The target is Mediator of RNA polymerase II transcription subunit 22, from Endopterygota.

Target sequence: MHRNLPQNKEALLKSYTTRLKEDVKSMLENFEEIIKLAKGENDSQLNRMTQIEQDTFEMQVRAANIVRAGESLMKLVSDIKQYLILNDFPSVNEAITQNSKLFRTKQQECDQKLMSLRDDIAADLYDLEDEYFTSIYK

Starting binder: MRRSSSSSGTRRILGRIISFFSAFFSLALSVADILEELYDDDDDDDDDDEKEEILEKLDSIEAGLSVLIS

Computed backbone of the complex, before any changes:
């Protein structure tokens, strides 16, 4: 089996860097859009009922993207750990197999928790929009 | 238009969201530092202590992400 040329290592590290940059960019874009929704910058474009429905849907999309970015970063960290273990100790193949199984189980647990967080964030933001619009409609 | 009295609940929820993003970006910066370290000093085979330190940092980042999403 052919492997472990410097080119393979550099390409792998570049891949990790690219994945990190994409996760950060996605999180930053969603943060900016959530701040814009909280400020109400889109109020002048549509009537209030359509605006509320669009804001609620966009918040749900942003919450889903946040969960996806968190999952991606968790996977990236797991992959970097696996890479370091492989390179340091040729005799750690058994440990890597056990770690890979553990990481899959933990990833499944994190997916469930991130979905629950997504639902909680969406509910909190929906309640925030309700409170805001109820306050101004009195 | 009356907006001032309901803004405390809004500020609390926004504060939770800002704290979430701040924690995520702090963890992402830690990963970026680790990747740059791997790029620059990855040729030292005798530096097992440095790689163990990096693995410990990665474990700490994983723990932080687990807390963040709980």
């Amino acid at each position: 089996m052919h492997r472990n040329l410097p080119q393979n290592k550099e390409a792998l590290l570049k891949s990790y860097t690219t994945r990190l940059k994409e996760d950060v960019k996605s999180m930053l874009e969603n943060f900016e859009e959530i701040i814009k929704l909280a400020k109400g910058e889109n109020d002048s474009q549509l009537n209030r009922m359509t605006q509320i429905e669009q804001d609620t849907f966009e918040m749900q999309v942003r919450a889903a993207n946040i969960v996806r970015a968190g999952e991606s970063l968790m996977k990236l960290v797991s992959d970097i750990k696996q890479y370091l273990i492989l390179n340091d100790f040729p005799s750690v193949n058994e440990a890597i197999t056990q770690n890979s199984k553990l990481f899959r189980t933990k990833q499944q647990e994190c997916d469930q928790k991130l979905m629950s967080l997504r639902d909680d964030i969406a509910a909190d933001l929906y309640d925030l929009e309700d409170e805001y619009f109820t306050s101004i409609y009195k | 238009m009356r907006r001032s009295s309901s803004s405390s609940g809004t500020r609390r929820i926004l504060g939770r969201i800002i704290s979430f993003f701040s924690a995520f970006f702090s963890l992402a910066l830690s990963v970026a530092d680790i990747l740059e370290e791997l790029y620059d000093d990855d040729d030292d085979d005798d530096d097992d202590d440095e790689k163990e330190e990096i693995l410990e940092k990665l474990d700490s980042i994983e723990a932080g992400l687990s807390v963040l999403i709980s």

All structures here are models, and the effects on binding are computed estimates that no experiment has tested.

What does L to I at binder position 14 do?

Prediction: Computed binding stays about level. Either side chain on the first helix rests against target A38, so this small nonpolar patch seems to accept both shapes. The pose shifts, and the parent sequence is kept.

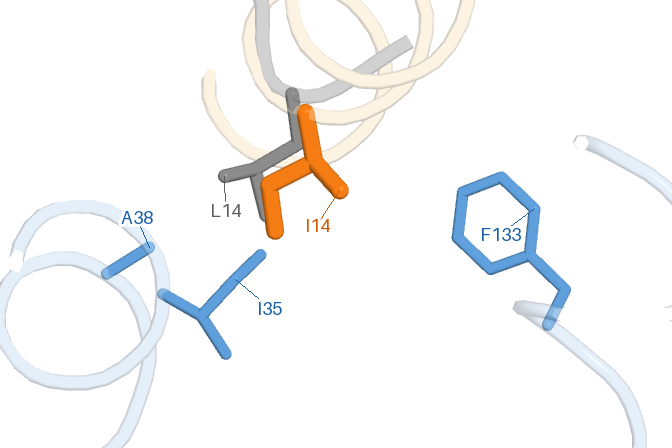
L to I at position 14 near target I35, A38 and F133, with the old side chain gray, the new one orange and target residues blue. Throughout, dashed lines are the polar contacts of just the one model drawn; the description keeps to bonds found in a majority of the models.

How does L to I at position 35, further along that helix, compare?

Prediction: Predicted affinity hardly changes. The equally hydrophobic I35 keeps the contacts with target Y16 and I80, though the binder moves and its D42 loses a salt bridge to target K9. L35 stays.

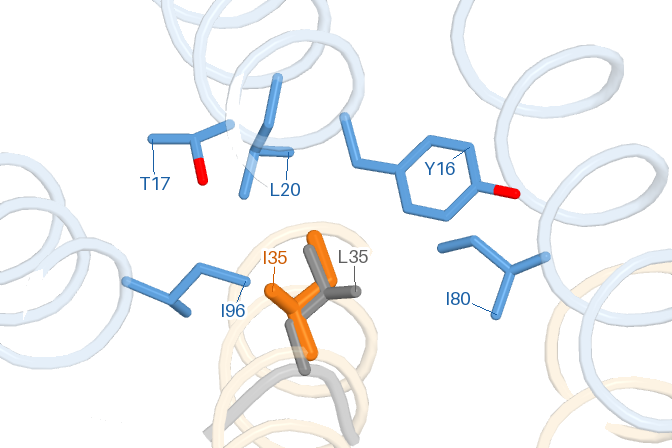
L to I at position 35, with target Y16, T17, L20 and I80.

What follows from A to H at position 28?

Prediction: The mutant is a poorer predicted binder. A28, on the first helix, only grazes target L20, V24 and L73, and with H28 the complex cannot be modelled reliably. A bulky polar ring probably fits badly in this nonpolar space. A28 is retained.

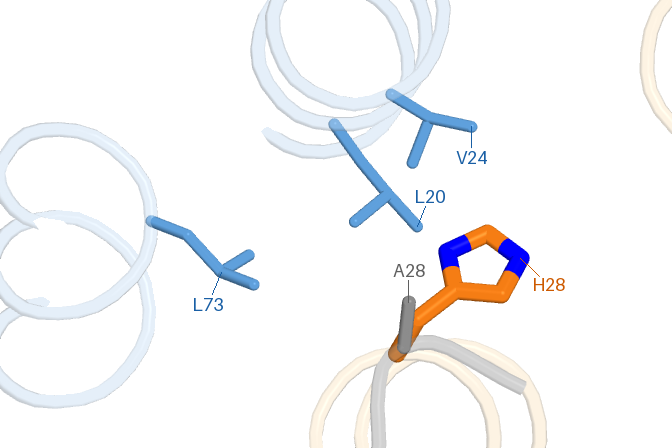
A to H at position 28, with target L20, V24 and L73.

What about R to E at position 2?

Prediction: The modelled interaction is about as strong as before. Neither residue in this terminal loop holds a contact with the target, which may be why reversing the charge matters little. R2 stays.

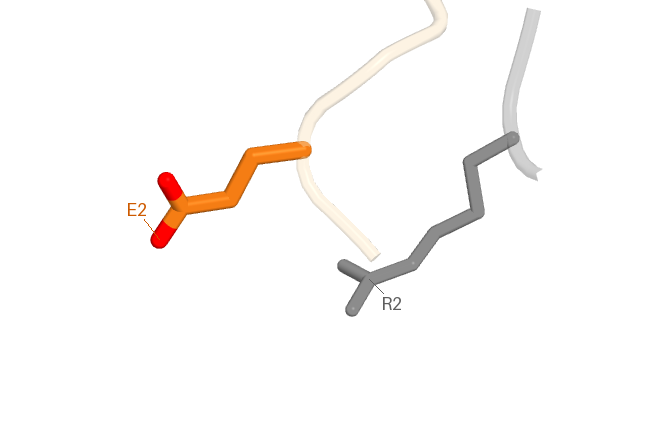
R to E at position 2, with no target residue close enough to draw.

And R to T at position 2?

Prediction: Computed binding is essentially unchanged. The pose shifts, but the small, neutral T2 finds no lasting partner either, and it is not adopted.

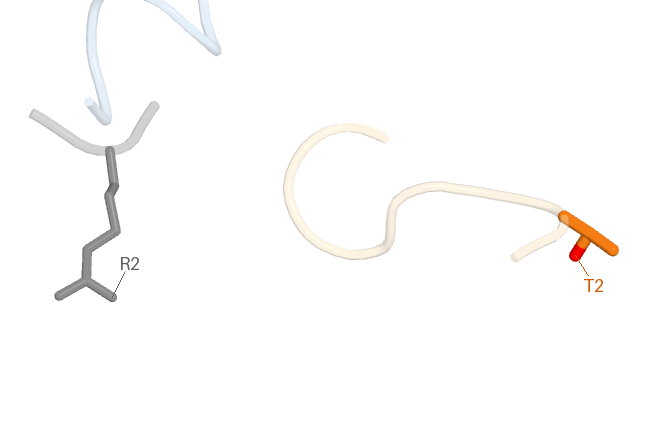
R to T at position 2, with no target residue nearby.

How does F to L at position 21 fare?

Prediction: Predicted affinity holds roughly steady. F21, on the first helix, lies against target M27, F31, I34 and I66, while the smaller L21 reaches only M27 and F31. Binder F25 loses target M27 and L28, and binder D42 its salt bridge, but binder I17 gains target F31, perhaps compensating in part. F21 is kept.

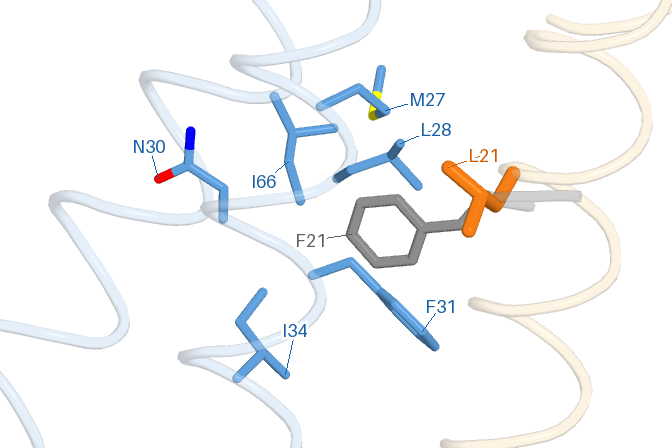
F to L at position 21, with target M27, F31, I34 and I66.

What does D to I at position 41 do?

Prediction: The modelled interaction gets stronger. D41, in the loop between the helices, has no stable target contact, and I41 just brushes target K9 in a shifted pose. So light a touch does not explain the gain, though removing a charge from this very acidic loop may help it settle. This mutant becomes the parent sequence.

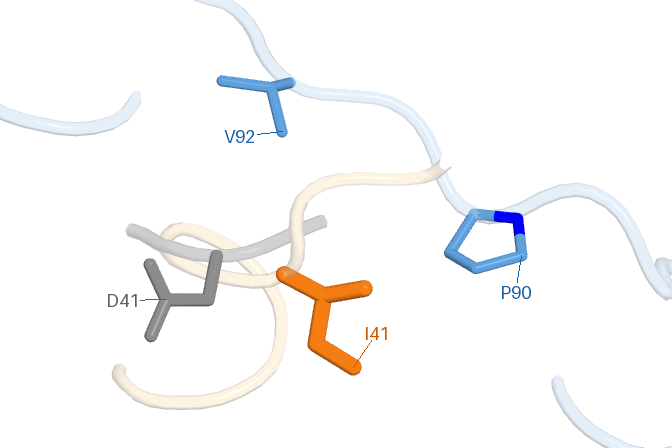
D to I at position 41, with target P90 and V92.

How does R to K at position 3 compare with that parent sequence?

Prediction: It is a comparable predicted binder. R3, in the terminal loop, skims target D130 and E131. K3 keeps the positive charge but holds no contact, suggesting that the acidic pair contributes little. R3 remains.

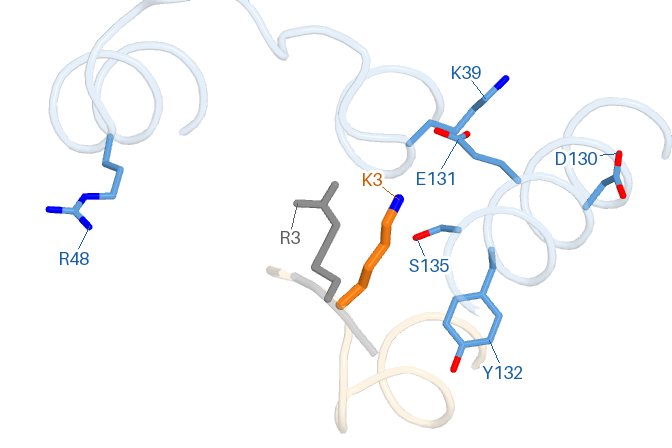
R to K at position 3, with target D130 and E131.

What happens with L to E at position 29?

Prediction: Computed binding barely moves, although the pose does. Neither side chain at this first-helix position engages the target consistently, so the new charge probably escapes burial. L29 stays.

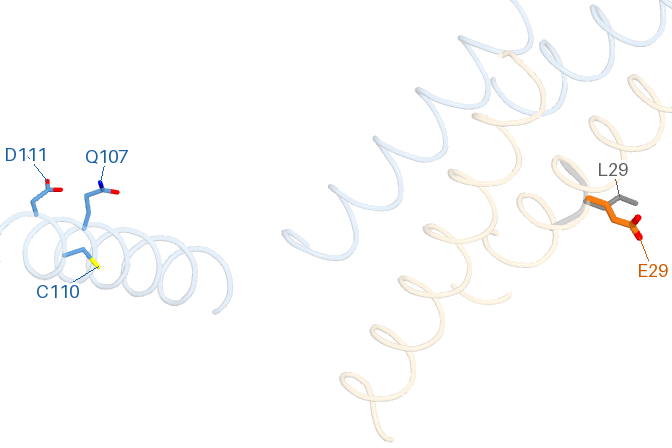
L to E at position 29, with target Q107, C110 and D111.

What comes of R to H at position 2?

Prediction: Predicted affinity is much the same. H2, like R2, makes no steady contact. Elsewhere, binder T10 gains target L128, while binder F24 loses target V24 and binder I69 loses target G70. The substitution is set aside.

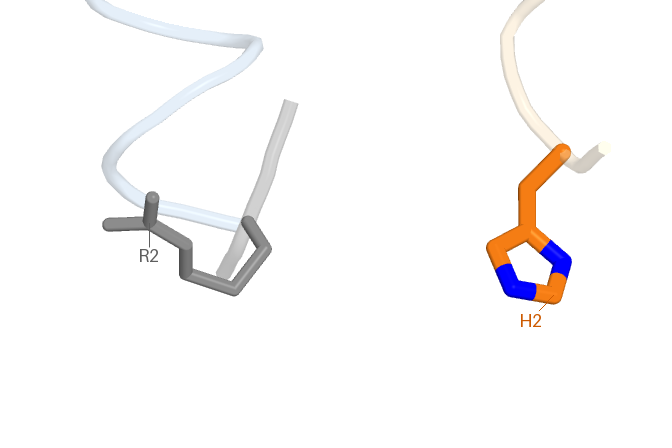
R to H at position 2, with no target residue in range.

What does R to E at position 2 do now that the binder carries I41?

Prediction: The modelled interaction is again about equal. The pose shifts, but neither charge at this position finds a target partner. R2 is kept.

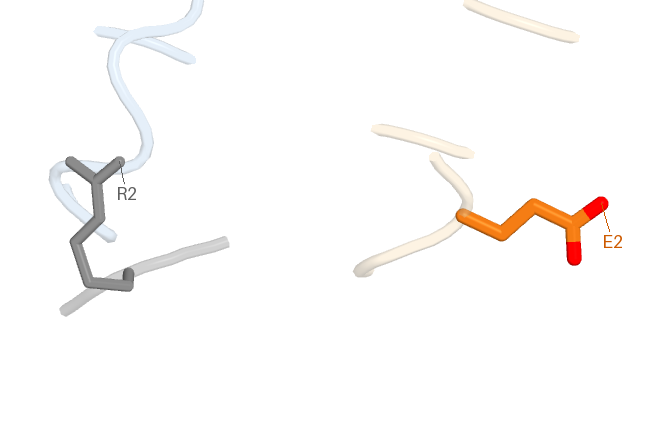
R to E at position 2, without any nearby target residue.

How does I to L at position 69 fare?

Prediction: The substitution is predicted to improve binding. I69, at the end of the second helix, touches target G70, E71 and M74, whereas L69 touches only G70, so added contact is not the explanation. L suits a helix better than the β-branched I and may steady this end. L69 joins the parent sequence.

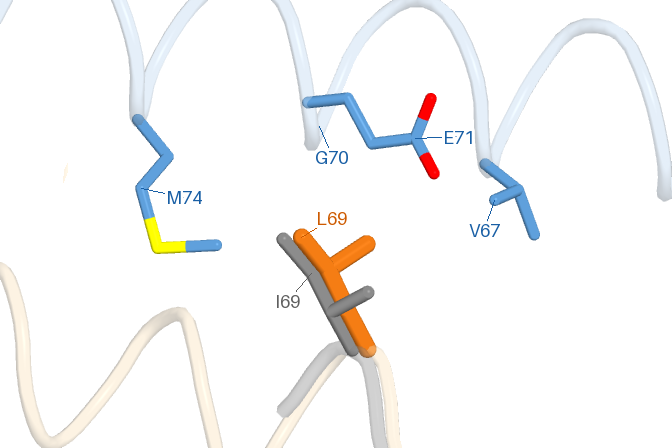
I to L at position 69, with target G70, E71 and M74.

What follows from I to H at position 41?

Prediction: Computed binding goes down. In the current parent sequence, the backbone of I41 hydrogen-bonds to target K9, which H41 merely grazes. Binder K51 also loses its salt bridge to target D88, although binder Y39 gains a hydrogen bond to the backbone of target K14. Since I outperforms both D and H, a nonpolar side chain may position this loop better. I41 stays.

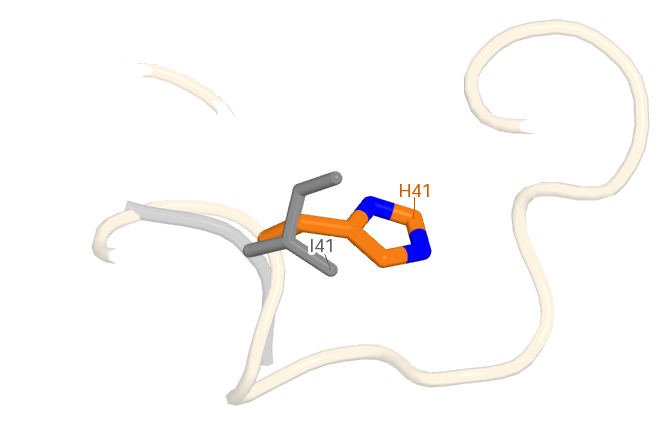
I to H at position 41, with no target residue close enough to show.

What about S to K at position 6?

Prediction: Predicted affinity shows no real change. Neither the short S6 nor the long, charged K6 settles against the target from the terminal loop. S6 remains.

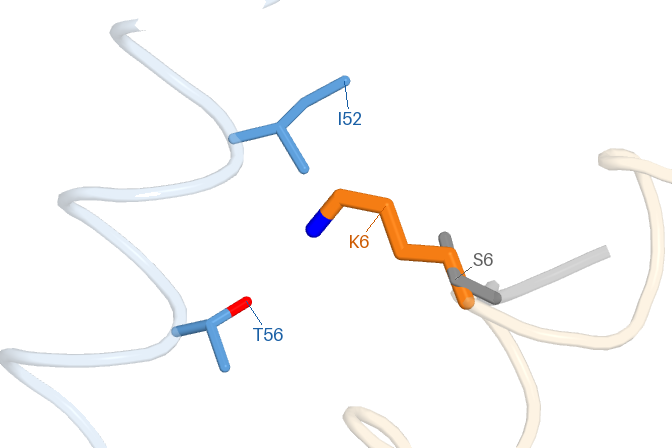
S to K at position 6, with target I52 and T56.

How does Y to L at position 39 compare?

Prediction: The mutant is a similar predicted binder. Both residues, at the end of the first helix, lean on target L13, so an aromatic ring seems optional. The pose shifts, and the binder loses the L38 backbone hydrogen bond to target K9 and the K51 salt bridge to target D88. Y39 is retained.

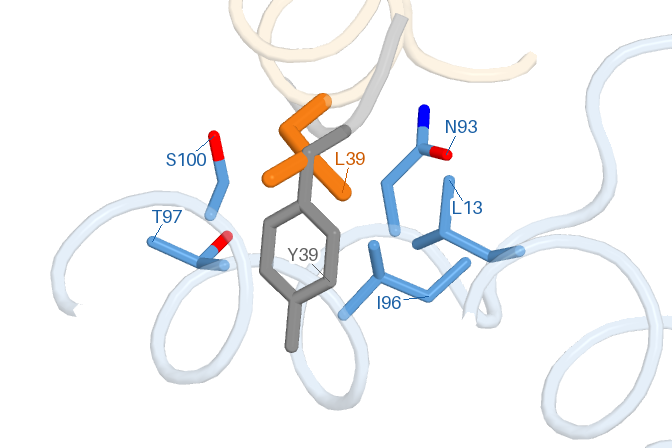
Y to L at position 39, with target L13, I96 and T97.

What do I to V at position 17 and F to M at position 25 do together?

Prediction: Predicted affinity increases greatly. On the first helix, V17 preserves the contacts of I17 with target F31 and I34. F25 lay against target V24, M27 and L28, while M25 keeps only V24. As the pose shifts, binder I13 gains target M59, binder F20 gains target V67, and binder F24 gains target A69. The slimmer side chains may let the helix seat more closely, but neither substitution can be credited alone. Both enter the parent sequence.

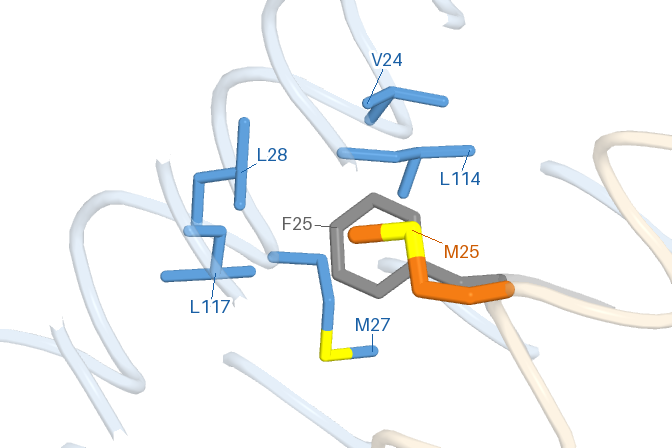
F to M at position 25, with target V24, M27 and L28.

What does S to K at position 66 do?

Prediction: Computed binding is about the same. S66, on the second helix, scarcely reaches target M74. K66 lies against it, presumably through its hydrocarbon stem, without an evident benefit. S66 stays.

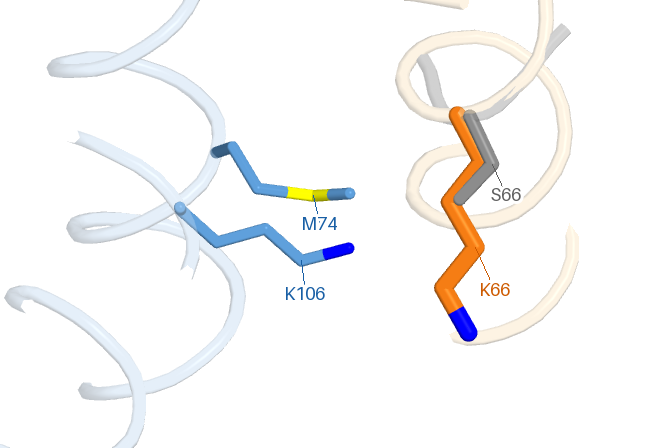
S to K at position 66, with target M74 and K106.

How do F to L at position 24 and Y to H at position 39 fare together?

Prediction: The modelled interaction is roughly unchanged. On the first helix, F24 spans target D23, V24, M27, A69, G70 and L73, while the smaller L24 keeps M27 and G70. H39 still meets target L13 but lacks the hydrogen bond from Y39 to the backbone of target K14. Binder V31 gains target L73, while binder I13 loses target M59 and binder F20 loses target M27. The contacts do not explain why these losses cost so little, and neither substitution is kept.

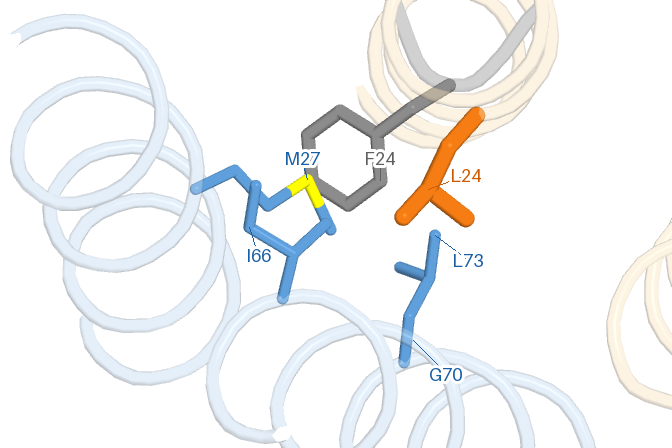
F to L at position 24, with target M27, I66, G70 and L73.

The best design, a far better predicted binder than the start, carries I to V at position 17, F to M at position 25, D to I at position 41 and I to L at position 69.

Final sequence: MRRSSSSSGTRRILGRVISFFSAFMSLALSVADILEELYDIDDDDDDDDEKEEILEKLDSIEAGLSVLLS

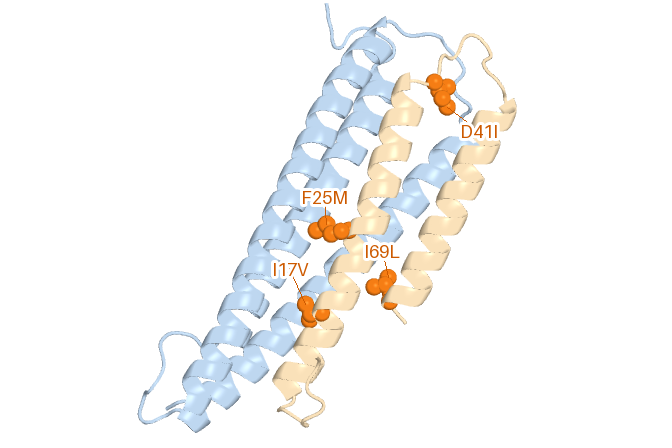
The final complex, with the target pale blue, the binder pale orange and the side chains that differ from the start as orange spheres.

For this target, the predictions favor two helices presenting mostly hydrophobic faces. On the first, binder V17, F20, F21, F24 and M25 cover the patch around target V24, M27, F31, I34 and I66, while binder V31, L35, L38 and Y39 extend the contact to target L20, Y16, I80 and L13. On the second, binder I54, L55, L58, L65 and L69 follow the target helix from I85 back to G70. Acidic residues complement the bordering lysines: binder D59 and E62 pair with target K81, and binder D43 with target K9.

More bulk is not always favored. The models prefer the smaller V17 and M25 as a pair, along with I at position 41 and L at position 69, and they tolerate L at position 21. They argue against H in place of the small A28, and against D or H at position 41. The substitutions tried at positions 2, 3, 6, 29 and 66 offer no predicted gain.